# Side-chain replacements in a minibinder against a Comamonas GTPase

The target was a GTPase from Comamonas, possibly a single domain of it.

Target sequence: MHHPIKRIVLLGPMGIGKTTAIRSLCGSLAIECDVPNLDKQAHAKETTTVGLDFGEIKLDDEDTLQVYGCPGQERYDFVREWALSLAFGAIVMVDIHEPHAMEQTIDLIQQCHAAPNIQAIVVLIARPASAAQQEMFTVRLSAHAECAVPVLSADPRNPSQMLDTLDIIAAMLPDEVQPR

Starting binder sequence: DEEEKLEEKFEALRKRAEEALKEIKSSKDASSERSKRRKQLLKWILLALDNFKDEEVDEQIERLAAYLLR

This is the structural model for those sequences.
């Protein structure tokens, strides 16, 4: 019996909610963790010297999902590159009201395209925005992307919205993820 | 021949997405969070199909559509 592990990386600027999202996912009653380190996820914001947050979630159909959050501060380019090299999917979190949000989002998408194993990318609007603002951002982003990148909205503090986001990106990945 | 099959796939997917949007707008759950998410993604699929009109069918779009339209 094989349980393929899908690795999803959370990317985005400092303070966007990566640690909060992992805590929401690991602290949710809708998520069961088979790995003891997920039982101790409450210290995700006490990031290690490598600067990665981590959570593991078991999906209903026997798939296991590993979620990594890269810290958004400092020059941790090698940590980000390492995390990207391990990931099969990426969630790019954005606050569309921030200056340069579009440019920063496009830059992160380009880094995901350069990564060897990433096969699905989702942009996540992680702060409140009107439906019109979300649609405008989506249209502008679509004009710049070389491949289609879906845009979703979710509150990182909301376990149900974050689980649904994970279900969506997992559905975009092939059933058997193959490393390069 | 393969170009015609690709165009037929795009048009079928577009029709399925448009039909799904109509069904959600007329459903009792139209204002639910789940329906709002499905609408957002279906609208994105239609936008992506307009922007990648020829041979840029992303397997990701097909898988996402299959998930949303099942």
């Amino acid at each position: 019996m094989h349980h393929p592990i899908k690795r999803i990386v959370l990317l985005g600027p400092m303070g966007i909610g990566k640690t909060t999202a992992i805590r929401s996912l690991c602290g949710s009653l809708a998520i069961e963790c088979d790995v003891p380190n997920l039982d101790k996820q409450a210290h995700a914001k006490e990031t290690t010297t490598v600067g990665l947050d981590f959570g593991e979630i078991k999906l209903d159909d026997e798939d296991t999902l590993q979620v990594y959050g890269c810290p958004g501060q400092e020059r941790y380019d090698f940590v980000r590159e390492w995390a990207l090299s391990l990931a099969f999917g990426a969630i790019v979190m954005v606050d569309i009201h921030e200056p340069h949000a579009m440019e920063q989002t496009i830059d992160l998408i380009q880094q995901c395209h350069a990564a060897p194993n990433i096969q699905a990318i989702v942009v996540l609007i992680a702060r409140p925005a009107s439906a019109a603002q979300q649609e405008m951002f989506t249209v502008r982003l679509s004009a710049h992307a070389e491949c289609a990148v879906p845009v979703l909205s979710a509150d990182p503090r909301n376990p149900s919205q974050m689980l649904d986001t994970l279900d969506i990106i997992a559905a975009m990945l092939p059933d058997e993820v193959q490393p390069r | 021949d393969e170009e015609e099959k690709l165009e037929e796939k795009f048009e079928a997917l577009r029709k399925r997405a448009e039909e799904a949007l109509k069904e959600i707008k007329s459903s009792k759950d139209a204002s639910s969070e789940r329906s709002k998410r499905r609408k957002q993604l279906l609208k994105w699929i239609l936008l992506a199909l307009d922007n990648f009109k020829d041979e840029e069918v992303d397997e990701q779009i097909e898988r996402l559509a299959a998930y949303l339209l099942r």

Nothing was measured in a laboratory: all structures and outcomes were computed predictions.

## 1. Q40E and L47I

In the binder's second helix, Gln40 hydrogen-bonded to target Gln134, Val151 and Ser153, and Leu47 lay against target Thr138, Val139 and Ser142. The model suggested that the pair raised affinity, and this mutant became the working design. Glu40 bonded to both backbone and side chain of target Ser153, plausibly a good fit for a carboxylate, while Ile47 kept Thr138 and Val139. Neither replacement was tested alone.

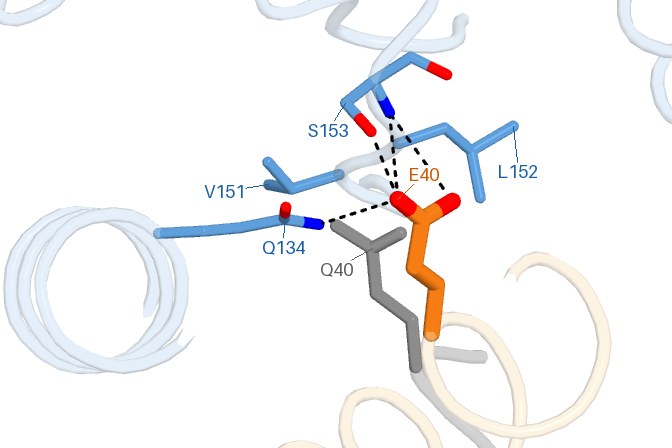
Q40E beside target Gln134 and Ser153, with the old side chain gray, the new one orange and target residues blue. These views use one predicted model apiece and draw its polar contacts as dashes; the discussion ignores those that don't recur across predictions.

## 2. S26K, N51F and F52H

Binder Ser26 had no steady partner, Asn51 touched target Ser142, and loop residue Phe52 covered target Ser142 and Glu146 through Ala148. In the model, the mutant appeared worse at binding and was dropped. Phe51 reached target Val139, Ser142 and Ala143, but His52 only grazed Glu146. Lost loop packing may have outweighed the gain.

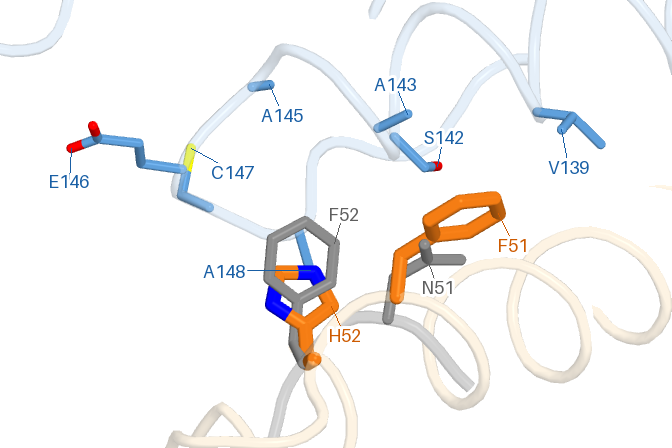
F52H and N51F near target Val139, Ser142 and Glu146.

## 3. F52T

Binder Phe52, resting on the same target patch, was replaced alone. Predicted affinity sank below that of the working design, so phenylalanine stayed. Thr52 made no lasting contact, and binder Leu64 lost target Met172. Threonine was probably too short to span the surface that the ring had covered.

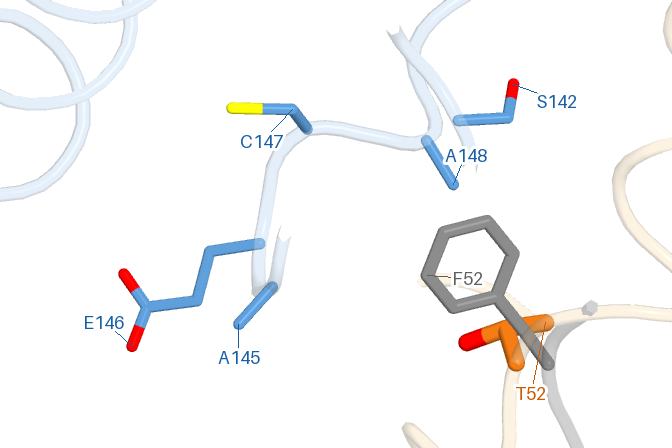
F52T near target Ser142, Cys147 and Ala148.

## 4. V57A

Val57, in the binder's third helix, packed against target Ala148. Computed binding went up, and A57V's reverse was never needed for comparison: A57 was carried forward. Ala57 only brushed Ala148, but binder Glu56 gained a hydrogen bond to target His113, and binder Leu64 reached target Pro150. The smaller, helix-favoring residue may have let its neighbors settle against the target.

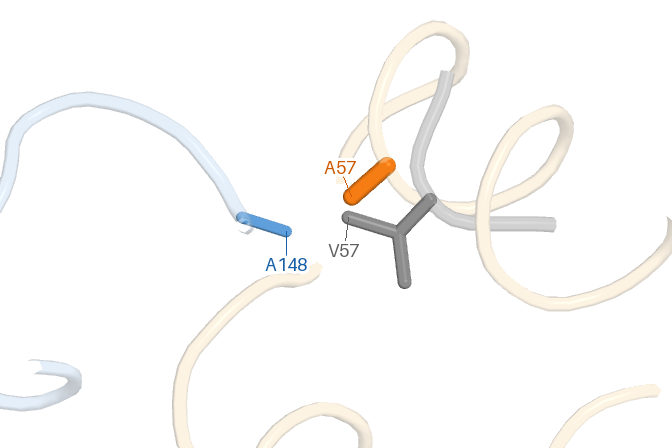
V57A beside target Ala148.

## 5. E33D

Glu33, in the binder's second helix, hydrogen-bonded to target Gln161. The replacement left an equally good binder by prediction and was not kept. Asp33, one carbon shorter, scarcely reached Gln161, suggesting that the bond had contributed little.

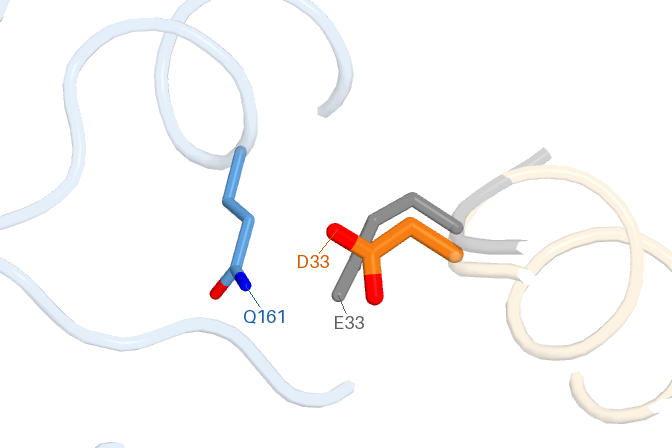
E33D beside target Gln161.

## 6. D1S and L69E

Neither Asp1, at the binder's amino terminus, nor Leu69, in its third helix, steadily touched the target. With both replacements installed, the mutant was predicted to be a superior binder and became the working design. The new residues also lacked partners, although binder Tyr67 regained packing on target Asp167. The contacts offered no clear explanation.

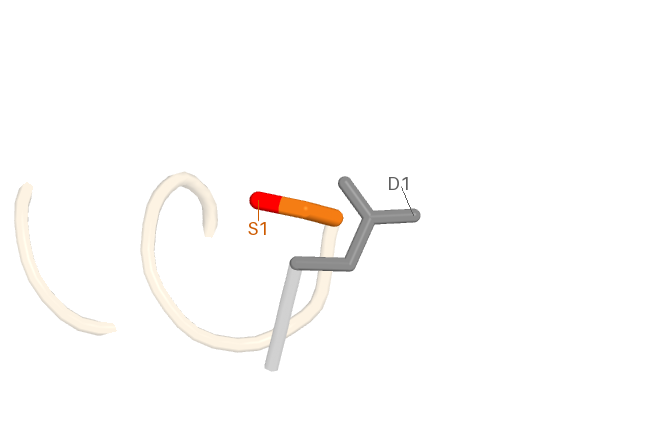
D1S, with no target residue near enough to draw.

## 7. L41A and R63L

Binder Leu41, in the second helix, sat on target Leu152 and Ile168. Arg63, in the third, lay along target Met172 and Pro174 and bonded to the Met172 backbone. The model suggested far lower affinity, and the mutant was discarded. It could not be placed reliably on the target. Loss of hydrophobic bulk at 41, of the hydrogen bond at 63, or of both may have been responsible.

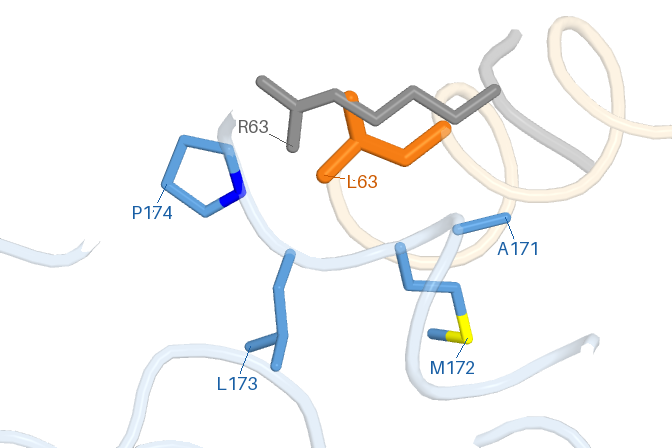
R63L near target Met172 and Pro174.

## 8. L41Q and K43H

Binder Leu41 touched target Leu152 and Ile168, whereas Lys43 had no regular partner. In the model, this mutant appeared far worse at binding and was rejected. Its placement was again uncertain. Polar glutamine probably suited the hydrophobic patch poorly, although Leu41 was never replaced alone.

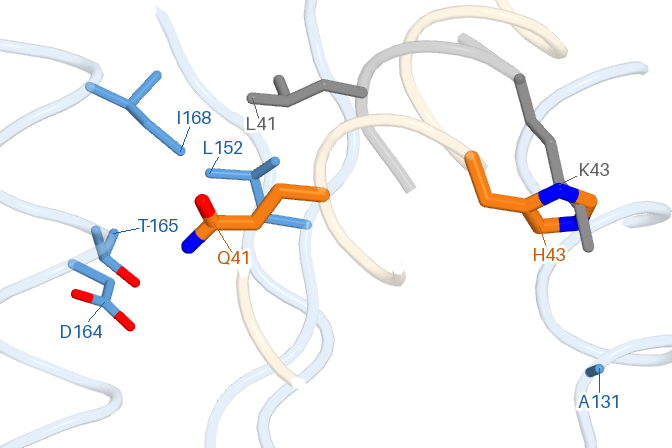
L41Q and K43H with target Leu152, Thr165 and Ile168.

## 9. F52Y and Q60K

Binder Phe52 contacted target Ser142, Cys147 and Ala148, and Gln60, in the third helix, met target Met172. Predicted affinity stayed about level, and the working design was unchanged. Tyr52 preserved the packing and bonded to the target backbone at Ser142, Ala145 and Cys147, as Lys60 did at Ala148. The new bonds may merely have repaid the cost of stripping water from polar groups.

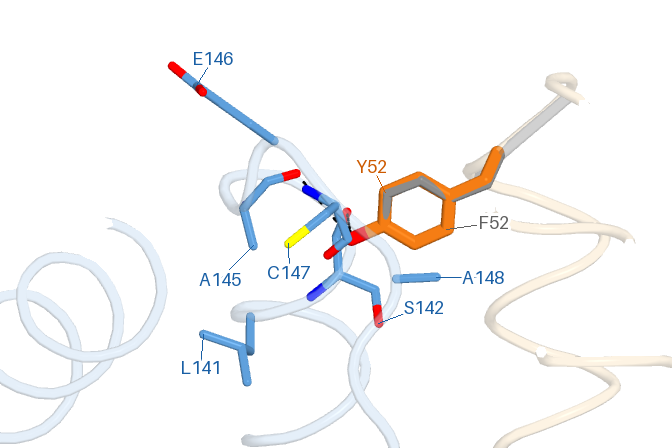
F52Y near target Ser142, Ala145 and Cys147.

## 10. F52L and R63E

Binder Phe52 rested on target Ser142, Cys147 and Ala148, and binder Arg63 on target Met172 and Pro174. Computed binding went down sharply, and neither replacement was retained. No dependable complex emerged. Glutamate could not donate arginine's hydrogen bond and leucine lacked a flat ring, so either might have contributed.

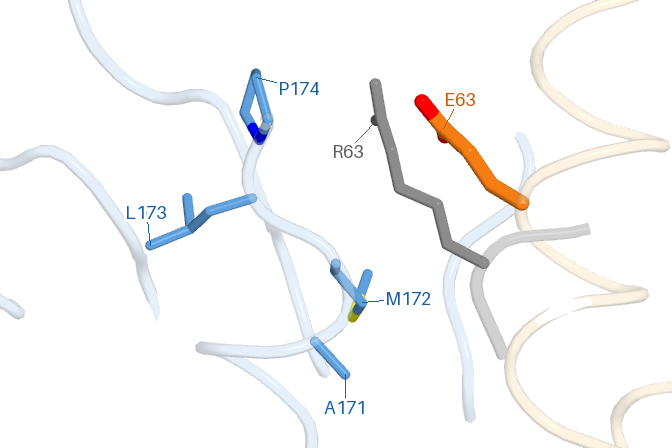
R63E near target Met172 and Pro174, with the mutant overlaid on the earlier design's pose.

## 11. E40Q and A57G

Binder Glu40 bonded to target Gln134 and Ser153, while Ala57 grazed target Ala148. The replacements left a much weaker binder by prediction and were dropped. Gln40 kept those bonds and Gly57 still grazed Ala148, although binder Arg37 lost target Leu152. Contacts hardly explained so large a fall; the missing charge or a glycine-loosened helix might have caused it.

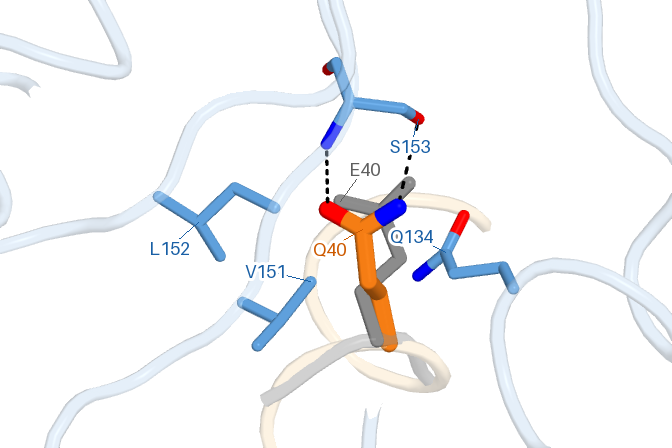
E40Q beside target Gln134, Leu152 and Ser153.

## 12. F52H, Q60L and I61F

In the binder, Phe52 touched target Ser142, Cys147 and Ala148, Gln60 touched target Met172, and Ile61 had no steady partner. With all three replaced, the mutant was predicted to be superior and became the working design. His52 bonded to the Ser142 backbone while retaining Cys147 and Ala148, Leu60 bridged Ala148 and Met172, and Phe61 made no lasting contact. Nonpolar packing at 60 plausibly helped, but no replacement was isolated. Histidine sat more snugly than in mutant 2, suggesting that its fit depended on its neighbors.

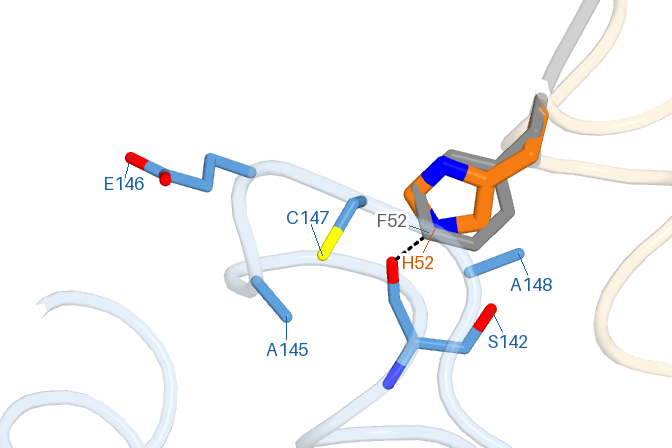
F52H near target Ser142, Cys147 and Ala148.

## 13. E33D and R34K

Binder Glu33 now only brushed target Gln161, and Arg34 had no steady contact. The model suggested that affinity remained about where it was, and the pair was not adopted. Neither new residue engaged the target, consistent with charge-preserving changes at the interface's edge.

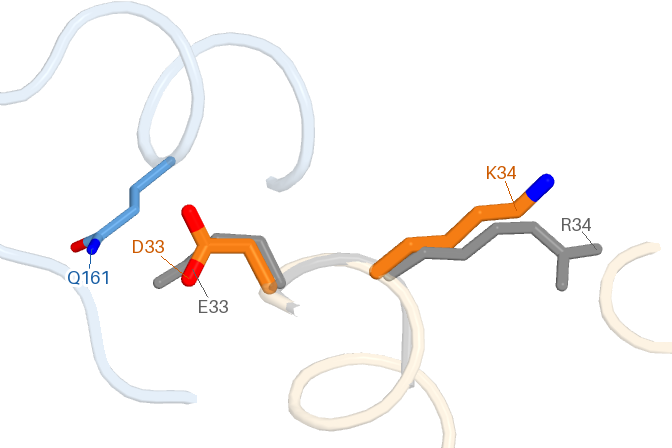
E33D and R34K near target Gln161.

## 14. E33D and N51T

Binder Glu33 grazed target Gln161, while Asn51 bonded to target Ser142 and touched Ala143. In the model, the mutant appeared no better or worse at binding and was set aside. Asp33 had no partner, but Thr51 bonded to the side chain and backbone of Ser142, its hydroxyl apparently standing in for the amide.

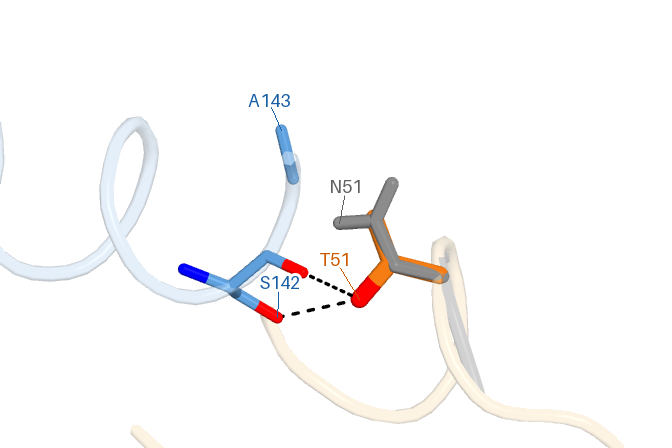
N51T beside target Ser142 and Ala143.

## 15. R34K, S35G and N51T

Binder Arg34 and Ser35 lacked steady contacts, and Asn51 met target Ser142 and Ala143. Predicted affinity stayed roughly level, so the working design stood. Thr51 held both partners, while Lys34 and Gly35 remained unengaged, which probably explained the tolerance.

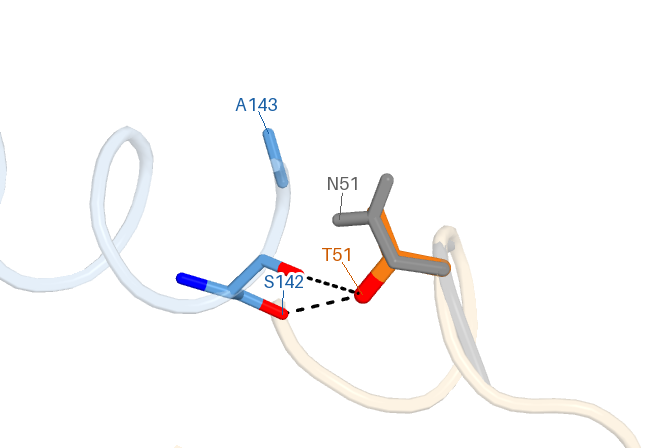
N51T with target Ser142 and Ala143.

## 16. E40L

Binder Glu40 packed against target Leu152 and bonded to the backbone and side chain of Ser153. Computed binding went down, and glutamate was retained. Leu40 touched target Gln134, Val151, Leu152 and Ser153 but formed no hydrogen bonds. Broader packing apparently could not replace the polar pairing.

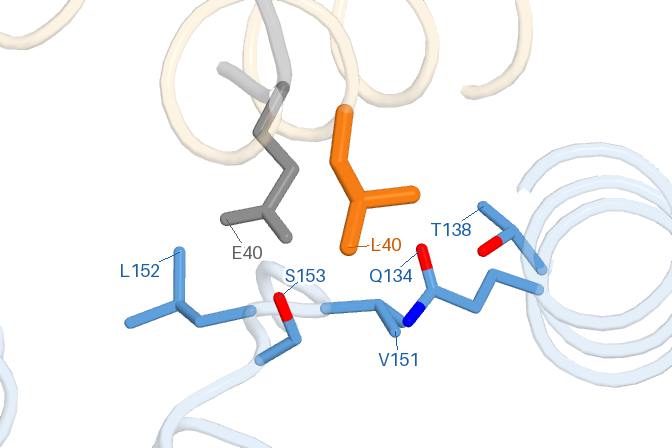
E40L among target Gln134, Val151, Leu152 and Ser153.

## The resulting design and what the predictions favored

Mutant 12 was the best overall, with a confidently modelled interface and far better predicted binding than the start. It carried D1S, Q40E, L47I, F52H, V57A, Q60L, I61F and L69E.

Final binder sequence: SEEEKLEEKFEALRKRAEEALKEIKSSKDASSERSKRRKELLKWILIALDNHKDEEADELFERLAAYLER

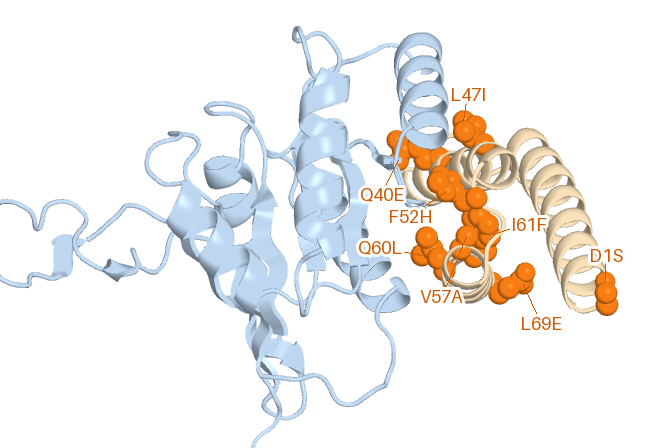
The final complex, with the target pale blue, the binder pale orange and side chains differing from the start as orange spheres.

Along the binder's second helix, the predictions favored glutamate at 40 against target Ser153, leucine at 41 on target Leu152 and Ile168, and a small hydrogen-bonding residue at 51 beside target Ser142. Binder Ile47 covered target Thr138 and Val139. Binder Arg37 and Trp44, never varied, gripped the target between Ala148 and Ser153.

Further along the binder, they favored a ring at 52 against target Cys147 and Ala148, alanine at 57, and arginine at 63 near target Met172. Binder Leu60, Leu64 and Tyr67 added nonpolar packing around target Ile168 and Met172.

The predictions argued against threonine at 52 and leucine at 40. On the weaker evidence of combined replacements, they also disfavored small or polar residues at 41, glycine at 57 and the loss of Arg63.